# Fitting a minibinder to a winged helix-turn-helix regulator

A phenylalanine near the target's N-terminus lies at the heart of this binding site, surrounded by four side chains of the starting design. The target is a winged helix-turn-helix transcriptional regulator from a Chloroflexota bacterium, and the binder is a three-helix protein of 75 residues.

Target sequence: MPVATPDDIFTAIAHPVRRSLLDTLAAGAQPVNKLARRYHMSRPAISQHLRVLLDAGLVEGHRDGRTNSYVLRPDGLVQVHDWLDKYEELWHERLGRLGRYLDRAATRPKRRK

Starting binder: SKEAKEAKERIEKAAATVKKKKAATPKENEEMQDFFSWLLRLLKVVDKSKLSPKTKMKVAKAIQFLAVMPFEMNQ

Backbone model:
Amino acid sequence: MPVATPDDIFTAIAHPVRRSLLDTLAAGAQPVNKLARRYHMSRPAISQHLRVLLDAGLVEGHRDGRTNSYVLRPDGLVQVHDWLDKYEELWHERLGRLGRYLDRAATRPKRRK
Amino acid sequence: SKEAKEAKERIEKAAATVKKKKAATPKENEEMQDFFSWLLRLLKVVDKSKLSPKTKMKVAKAIQFLAVMPFEMNQ
Repeated sequence: MPVATPDDIFTAIAHPVRRSLLDTLAAGAQPVNKLARRYHMSRPAISQHLRVLLDAGLVEGHRDGRTNSYVLRPDGLVQVHDWLDKYEELWHERLGRLGRYLDRAATRPKRRK
Repeated sequence: SKEAKEAKERIEKAAATVKKKKAATPKENEEMQDFFSWLLRLLKVVDKSKLSPKTKMKVAKAIQFLAVMPFEMNQ
């Protein structure tokens, strides 16, 4: 399996349904059928979301007899850090530039609100 | 933890800057604030987990990076 990139991780969490799923799975393992009912989605639709999260390394699956359950991997973002650490000099500079951009952007479109 | 506190402060500052900037429609700004709020919740989950302090630090730094990406990519 290729290592998930920061773009893959960001794509996975950009969708609000997938963020809500991660909130739910942070509280404990959940079977797919229960998630489908909770989100008022078909089992194939919820499974597609879970597949994206699984492939990004943000959740892990467990078979429990006849059901598949999923749970949050709290260390799933270590891959992002390890990727950033490998290119630390480049990303350190980019984070600094973006921080300065955020500070300047507070004054551009509107004066003090 | 110390790293979690620093990550929280940085995320909160990014959220405040985006709110002032009005970089998009009101709906888009709300979506960005929801994303920042979610990052803060994830940070709390990681900080309270049984992960080692080193792993918590790595994840907190990753969360900080994800907080800055929306200005470049999330539209």

All structures and binding changes here are computed predictions, with no laboratory measurement behind them. Each trial makes replacements in the binder, beginning from the best design so far, and is compared with that design.

## Trial 1: p.Arg10Phe, p.Val59Met, p.Gln64Leu

Binder Val59, in helix 3, rests against target Asp75 and Leu77, while binder Arg10 and Gln64 have no steady partners. Predicted binding is weaker with these replacements. The new phenylalanine reaches target Leu98 and Leu102, and the methionine adds target Val78, but binder Val45 loses target Ala26. The contacts single out no cause.

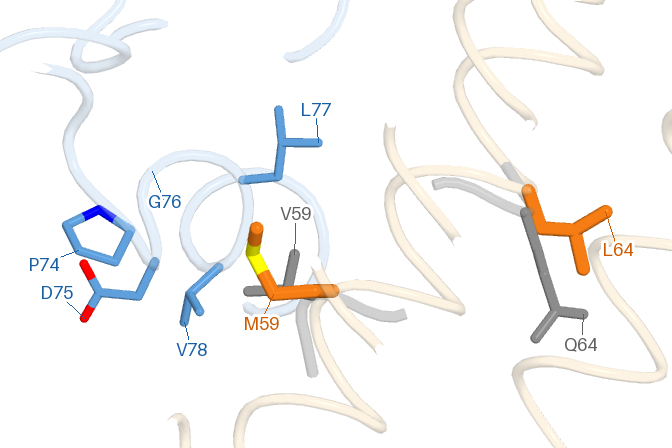
Binder p.Val59Met and p.Gln64Leu with target Asp75, Leu77 and Val78, showing old side chains in gray, new ones in orange and target residues in blue. Each close-up shows one of several predicted models, with close polar atoms joined by dashes; the text follows the consensus of the predictions, so the two can differ.

## Trial 2: p.Lys21Glu, p.Phe35Tyr, p.Arg41Ala

Binder Lys21, in a loop, grazes target Tyr101. In helix 2, Phe35 touches target Phe10, Ile13 and Arg19, and Arg41 forms a salt bridge with target Asp23. Predicted affinity falls sharply. Tyr35 keeps the same partners and Glu21 gains polar links to target Tyr101 and Arg108, leaving the lost Asp23 salt bridge as a plausible, unproven cause.

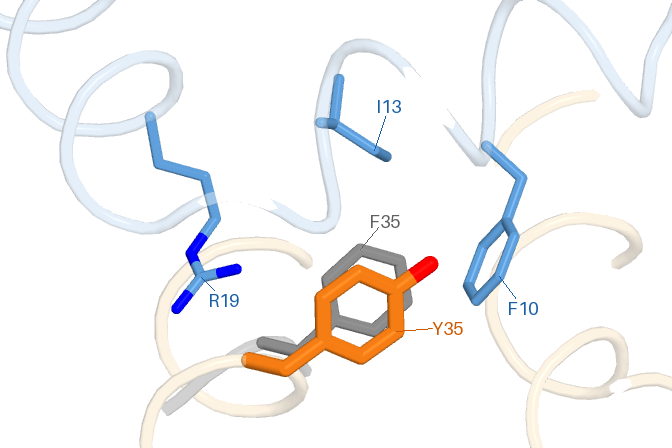
Binder p.Phe35Tyr beside target Phe10, Ile13 and Arg19.

## Trial 3: p.Trp38Asn

Binder Trp38, in helix 2, lies against target Ile13, Arg19 and Leu22, and hydrogen-bonds to Asp23 and the Arg19 backbone. Asparagine is predicted to destabilize the complex severely. The variant cannot be placed reliably on the target, but a small polar side chain probably leaves this largely nonpolar patch uncovered.

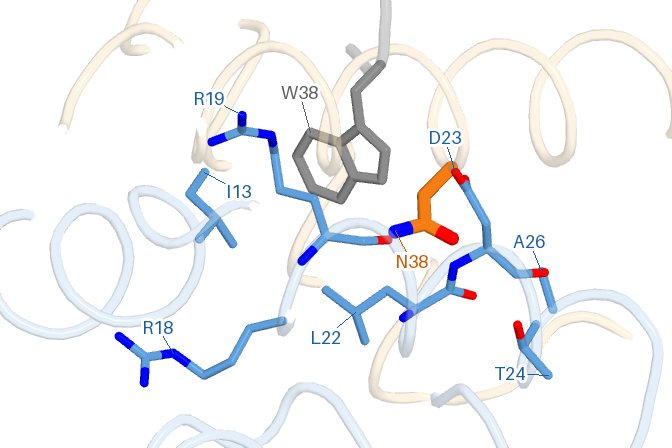
Binder p.Trp38Asn, overlaid on the earlier design's pose, near target Ile13, Arg19, Leu22 and Asp23.

## Trial 4: p.Phe71Leu

Binder Phe71, late in helix 3, touches target Leu98. The replacement is predicted to be neutral. Leucine loses that contact, which suggests it contributes little in this design.

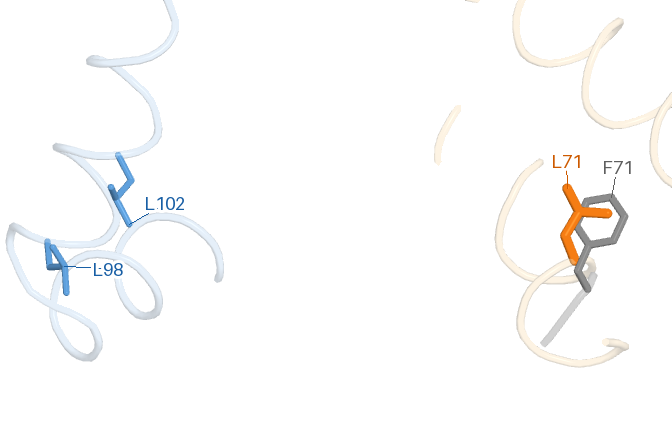
Binder p.Phe71Leu with target Leu98 and Leu102.

## Trial 5: p.Leu66Trp

Binder Leu66, in helix 3, nestles among target Ile9, Phe10, Ile13 and Leu77. Tryptophan is predicted to be strongly deleterious. It adds target Val80, but binder Ala62 loses target Leu77, so the bulky ring may be wedging the surfaces apart.

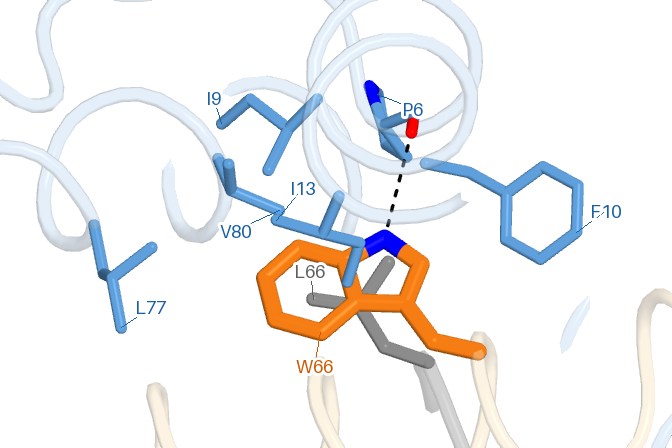
Binder p.Leu66Trp among target Ile9, Phe10, Ile13, Leu77 and Val80.

## Trial 6: p.Trp38Phe, p.Gln64Leu, p.Pro70Tyr

Binder Trp38 supplies both packing and hydrogen bonds around target Arg19. In helix 3, Gln64 has no steady partner and Pro70 touches target Phe10. Together the replacements are predicted to boost binding, and this becomes the best design so far.

Phe38 still covers target Ile13, Arg19 and Leu22, so tryptophan's hydrogen bonds seem dispensable when a ring remains. Tyr70 keeps target Phe10, and binder Phe71 gains target Tyr101. No single replacement can take the credit.

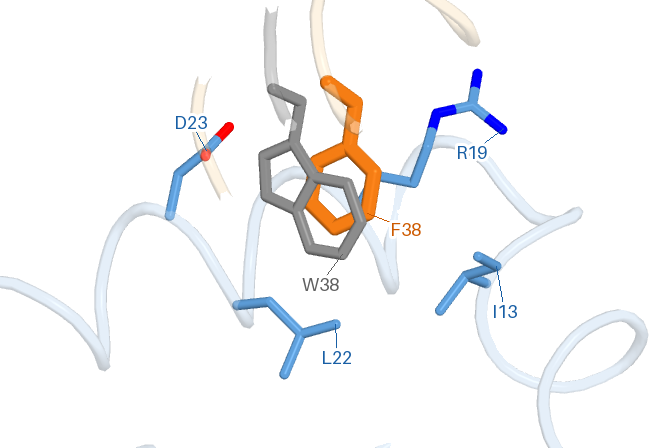
Binder p.Trp38Phe with target Ile13, Arg19, Leu22 and Asp23.

## Trial 7: p.Arg10Phe

Binder Arg10, in helix 1, now touches target Leu102. Predicted affinity rises with phenylalanine, which is carried forward. The ring spans target Leu95, Leu98 and Leu102, a greasy surface that probably prefers an uncharged neighbor. Along the same binder helix, Lys13 gains a salt bridge to target Asp103, Thr17 meets target Leu102, and Lys20 hydrogen-bonds to the backbone of target Ala105.

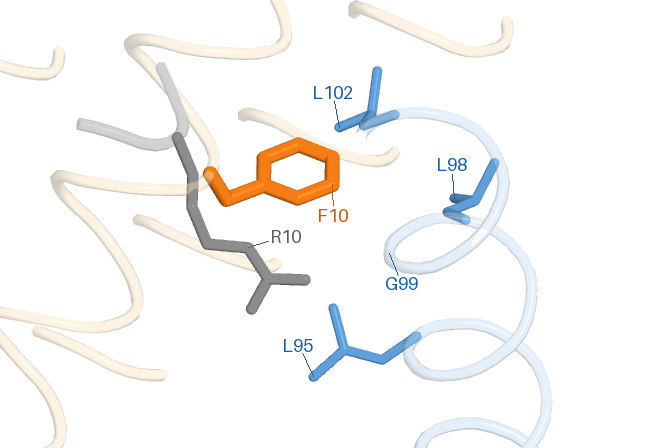
Binder p.Arg10Phe facing target Leu95, Leu98, Gly99 and Leu102.

## Trial 8: p.Lys20Arg, p.Met57Gln, p.Ala62Tyr

Binder Lys20 bonds to target Ala105. In helix 3, Met57 brushes target His81, and Ala62 sits against target Leu77 and Val80. Predicted binding is much weaker. Tyr62 reaches further, to target Pro6, Ile9 and Leu84, but binder Val59 and Leu66 lose contacts, hinting at crowding. Arg20 also lies near target Lys110, so charge repulsion may contribute.

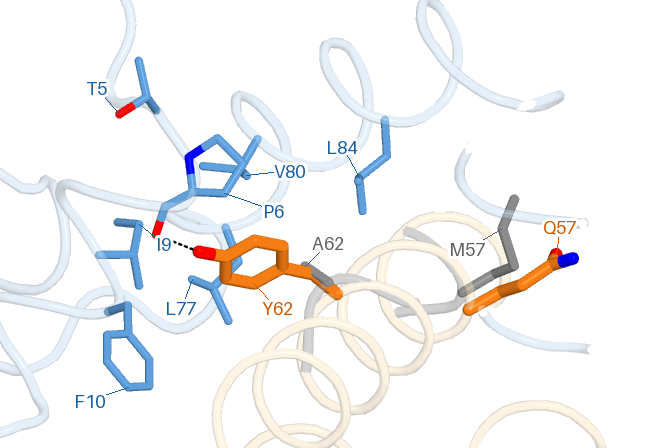
Binder p.Ala62Tyr and p.Met57Gln with target Pro6, Ile9, Leu77, Val80 and Leu84.

## Trial 9: p.Thr25Ser

Binder Thr25 is a loop residue without a steady target contact. Predicted affinity holds level. Serine also stays clear, and a new hydrogen bond from binder Lys21 to target Tyr101 brings no evident gain.

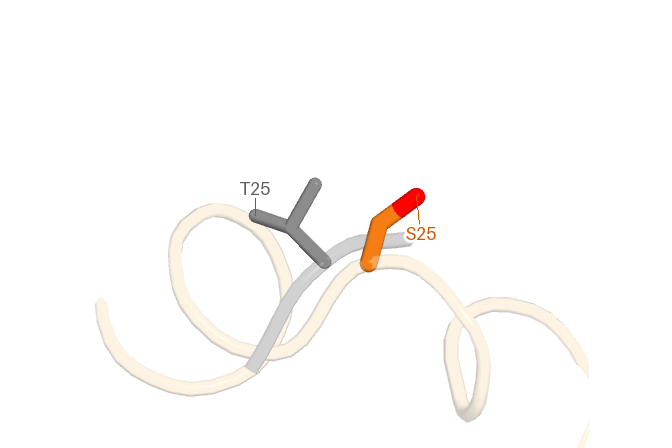
Binder p.Thr25Ser, with no target residue close enough to draw.

## Trial 10: p.Ala23Ser

Binder Ala23, in the same loop, also lacks a partner. Serine is predicted to be neutral, presumably because its hydroxyl finds nothing on the target to engage.

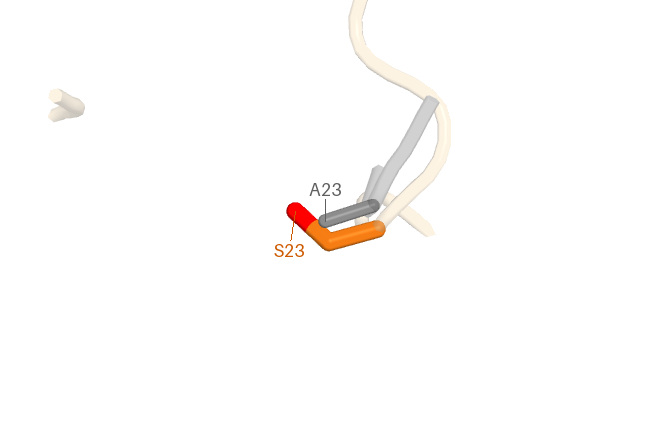
Binder p.Ala23Ser, with no target residue in drawing range.

## Trial 11: p.Lys22Ser, p.Val59Leu, p.Phe71His

Binder Lys22 lies in a loop near the like-charged target Arg112. Val59 touches target Asp75 and Leu77, and Phe71 touches target Leu98, Tyr101 and Leu102. The set is predicted to diminish binding. Serine removes the repulsion, Leu59 adds target Val78 and His71 keeps its partners, but other binder residues lose contacts with target Pro74, Val78 and Leu98. Shifted packing or histidine's polarity could be responsible.

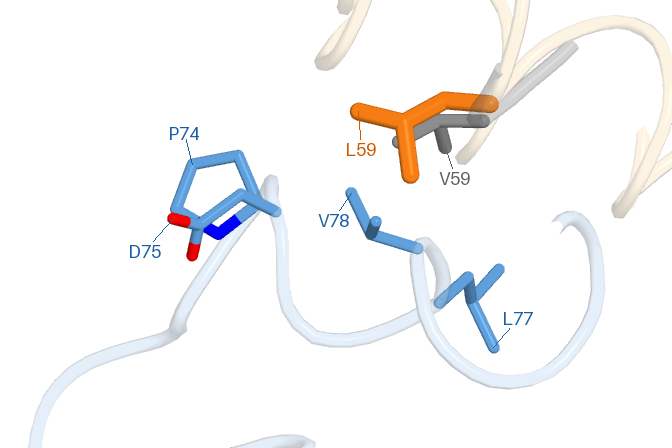
Binder p.Val59Leu with target Pro74, Asp75, Leu77 and Val78.

## Trial 12: p.Thr55Ala

Binder Thr55, in helix 3, just reaches target Asp75 and Val78. Predicted binding is essentially unchanged. Alanine still skims Val78, consistent with a marginal role for this position.

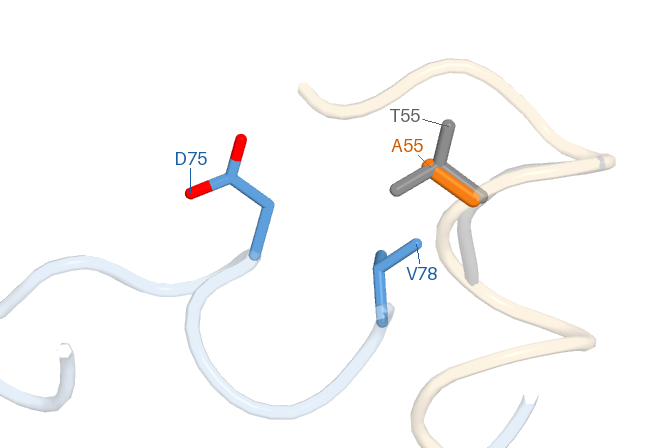
Binder p.Thr55Ala near target Asp75 and Val78.

## Trial 13: p.Phe71Tyr

Binder Phe71 leans on target Leu98, Tyr101 and Leu102. Adding a hydroxyl is predicted to be neutral. The ring loses Tyr101, and binder Lys20 loses its hydrogen bond, so neither contact appears decisive.

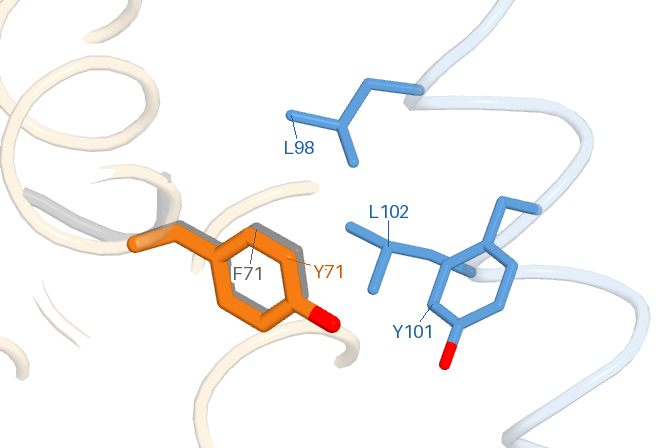
Binder p.Phe71Tyr with target Leu98, Tyr101 and Leu102.

## Trial 14: p.Ala14Met, p.Thr17Val, p.Val59Met

In binder helix 1, Ala14 grazes target Leu102 and Thr17 rests on it. Binder Val59 touches target Asp75 and Leu77. The trio is predicted to stabilize the complex and joins the best design so far.

Met14 and Val17 both press against target Leu102, plausibly giving it better hydrophobic cover. Met59 trades target Asp75 for Pro74 and Val78, while binder Ser49 and Leu51 lose their hold on that area. Individual contributions remain unresolved. Every replacement from trial 1 is now present, which suggests their effects depend on context.

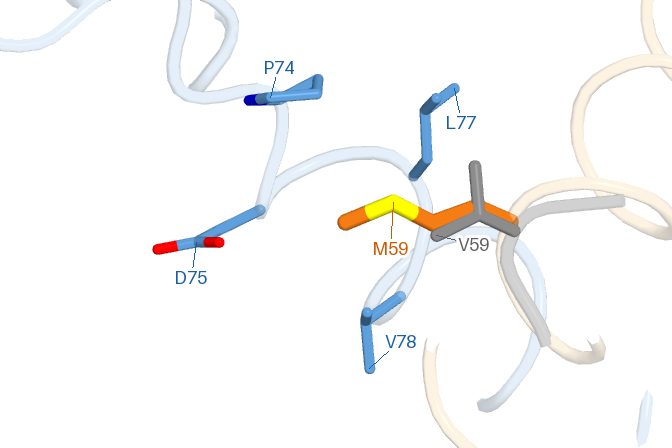
Binder p.Val59Met with target Pro74, Asp75, Leu77 and Val78.

## Trial 15: p.Tyr70His

Binder Tyr70 lies against target Phe10. Predicted affinity hardly moves. Histidine keeps the contact, as proline did, so several ring shapes seem to fit.

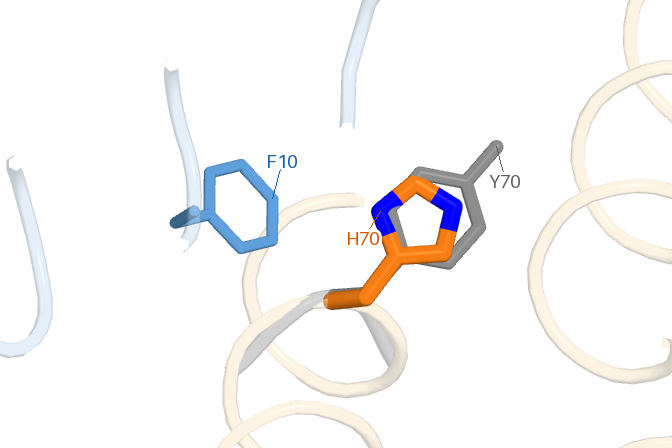
Binder p.Tyr70His beside target Phe10.

## Trial 16: p.Phe35Tyr, p.Lys58Ile, p.Ile63Ala

Binder Phe35 covers target Phe10, Ile13 and Arg19. In helix 3, Lys58 touches target His81 and forms a salt bridge with Asp82, while Ile63 meets target Leu77. The combination is predicted to be deleterious. Tyr35 loses target Phe10, Ile58 cannot form the bridge, and Ala63 scarcely reaches target Leu77. These losses apparently outweigh gains that include a salt bridge from binder Asp34 to target Arg19.

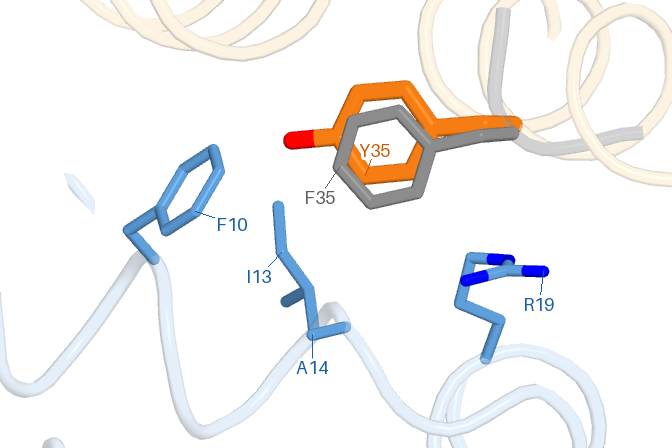
Binder p.Phe35Tyr with target Phe10, Ile13, Ala14 and Arg19.

## Trial 17: p.Phe35Tyr

Binder Phe35, against target Phe10, Ile13 and Arg19, now changes alone. Predicted binding stays about the same, although tyrosine again loses target Phe10. This points to binder positions 58, 63 or both in trial 16.

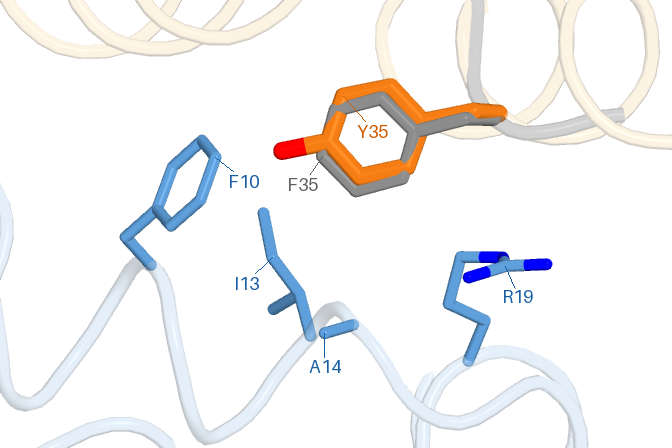
Binder p.Phe35Tyr near target Phe10, Ile13, Ala14 and Arg19.

## Trial 18: p.Phe10Leu, p.Val18Thr, p.Asp47Glu

Binder Phe10 covers target Leu95, Leu98, Gly99 and Leu102, whereas binder Val18 and Asp47 have no steady partners. The set is predicted to be neutral. Thr18 and Glu47 stay clear, and Leu10 only skims the patch. Trial 7's gain may therefore owe more to removing arginine than to adding a ring.

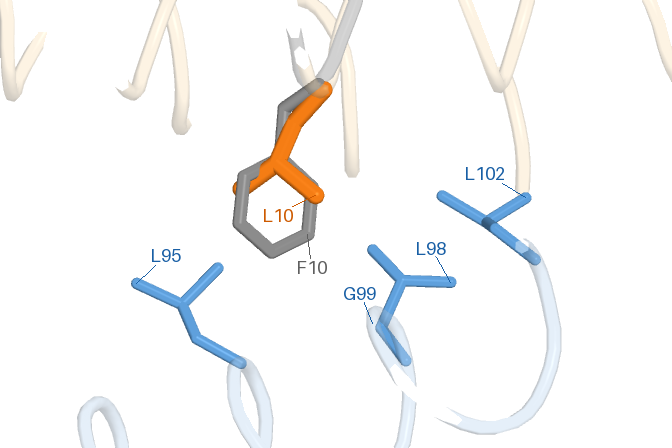
Binder p.Phe10Leu facing target Leu95, Leu98, Gly99 and Leu102.

## The final design

The best design overall comes from trial 14, with much stronger predicted binding than the start. It carries p.Arg10Phe, p.Ala14Met, p.Thr17Val, p.Trp38Phe, p.Val59Met, p.Gln64Leu and p.Pro70Tyr.

Final binder: SKEAKEAKEFIEKMAAVVKKKKAATPKENEEMQDFFSFLLRLLKVVDKSKLSPKTKMKMAKAILFLAVMYFEMNQ

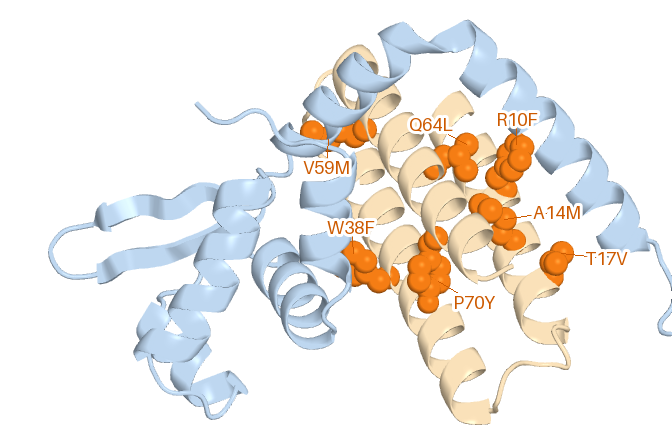
The final complex, with the target in pale blue, the binder in pale orange and side chains that differ from the start as orange spheres.

## What this target wants from a binder

The predictions favor hydrophobic coverage with a close fit. Aromatic rings at binder positions 35 and 38 suit the patch around target Ile13 and Arg19. Nonpolar side chains at binder positions 10, 14 and 17 suit the helix bearing target Leu102. Binder Met59, a small Ala62, Ile63 and a medium-sized Leu66 line the surface running from target Leu77 to Phe10. Binder positions 70 and 71 tolerate some variety, as do the peripheral positions 23, 25 and 55.

The clearest things to avoid are a small polar residue at binder position 38 and a bulky ring at 66. With less certainty, because those replacements come in groups, the predictions also favor keeping position 62 small and preserving the salt bridges from binder Arg41 and Lys58 to target Asp23 and Asp82.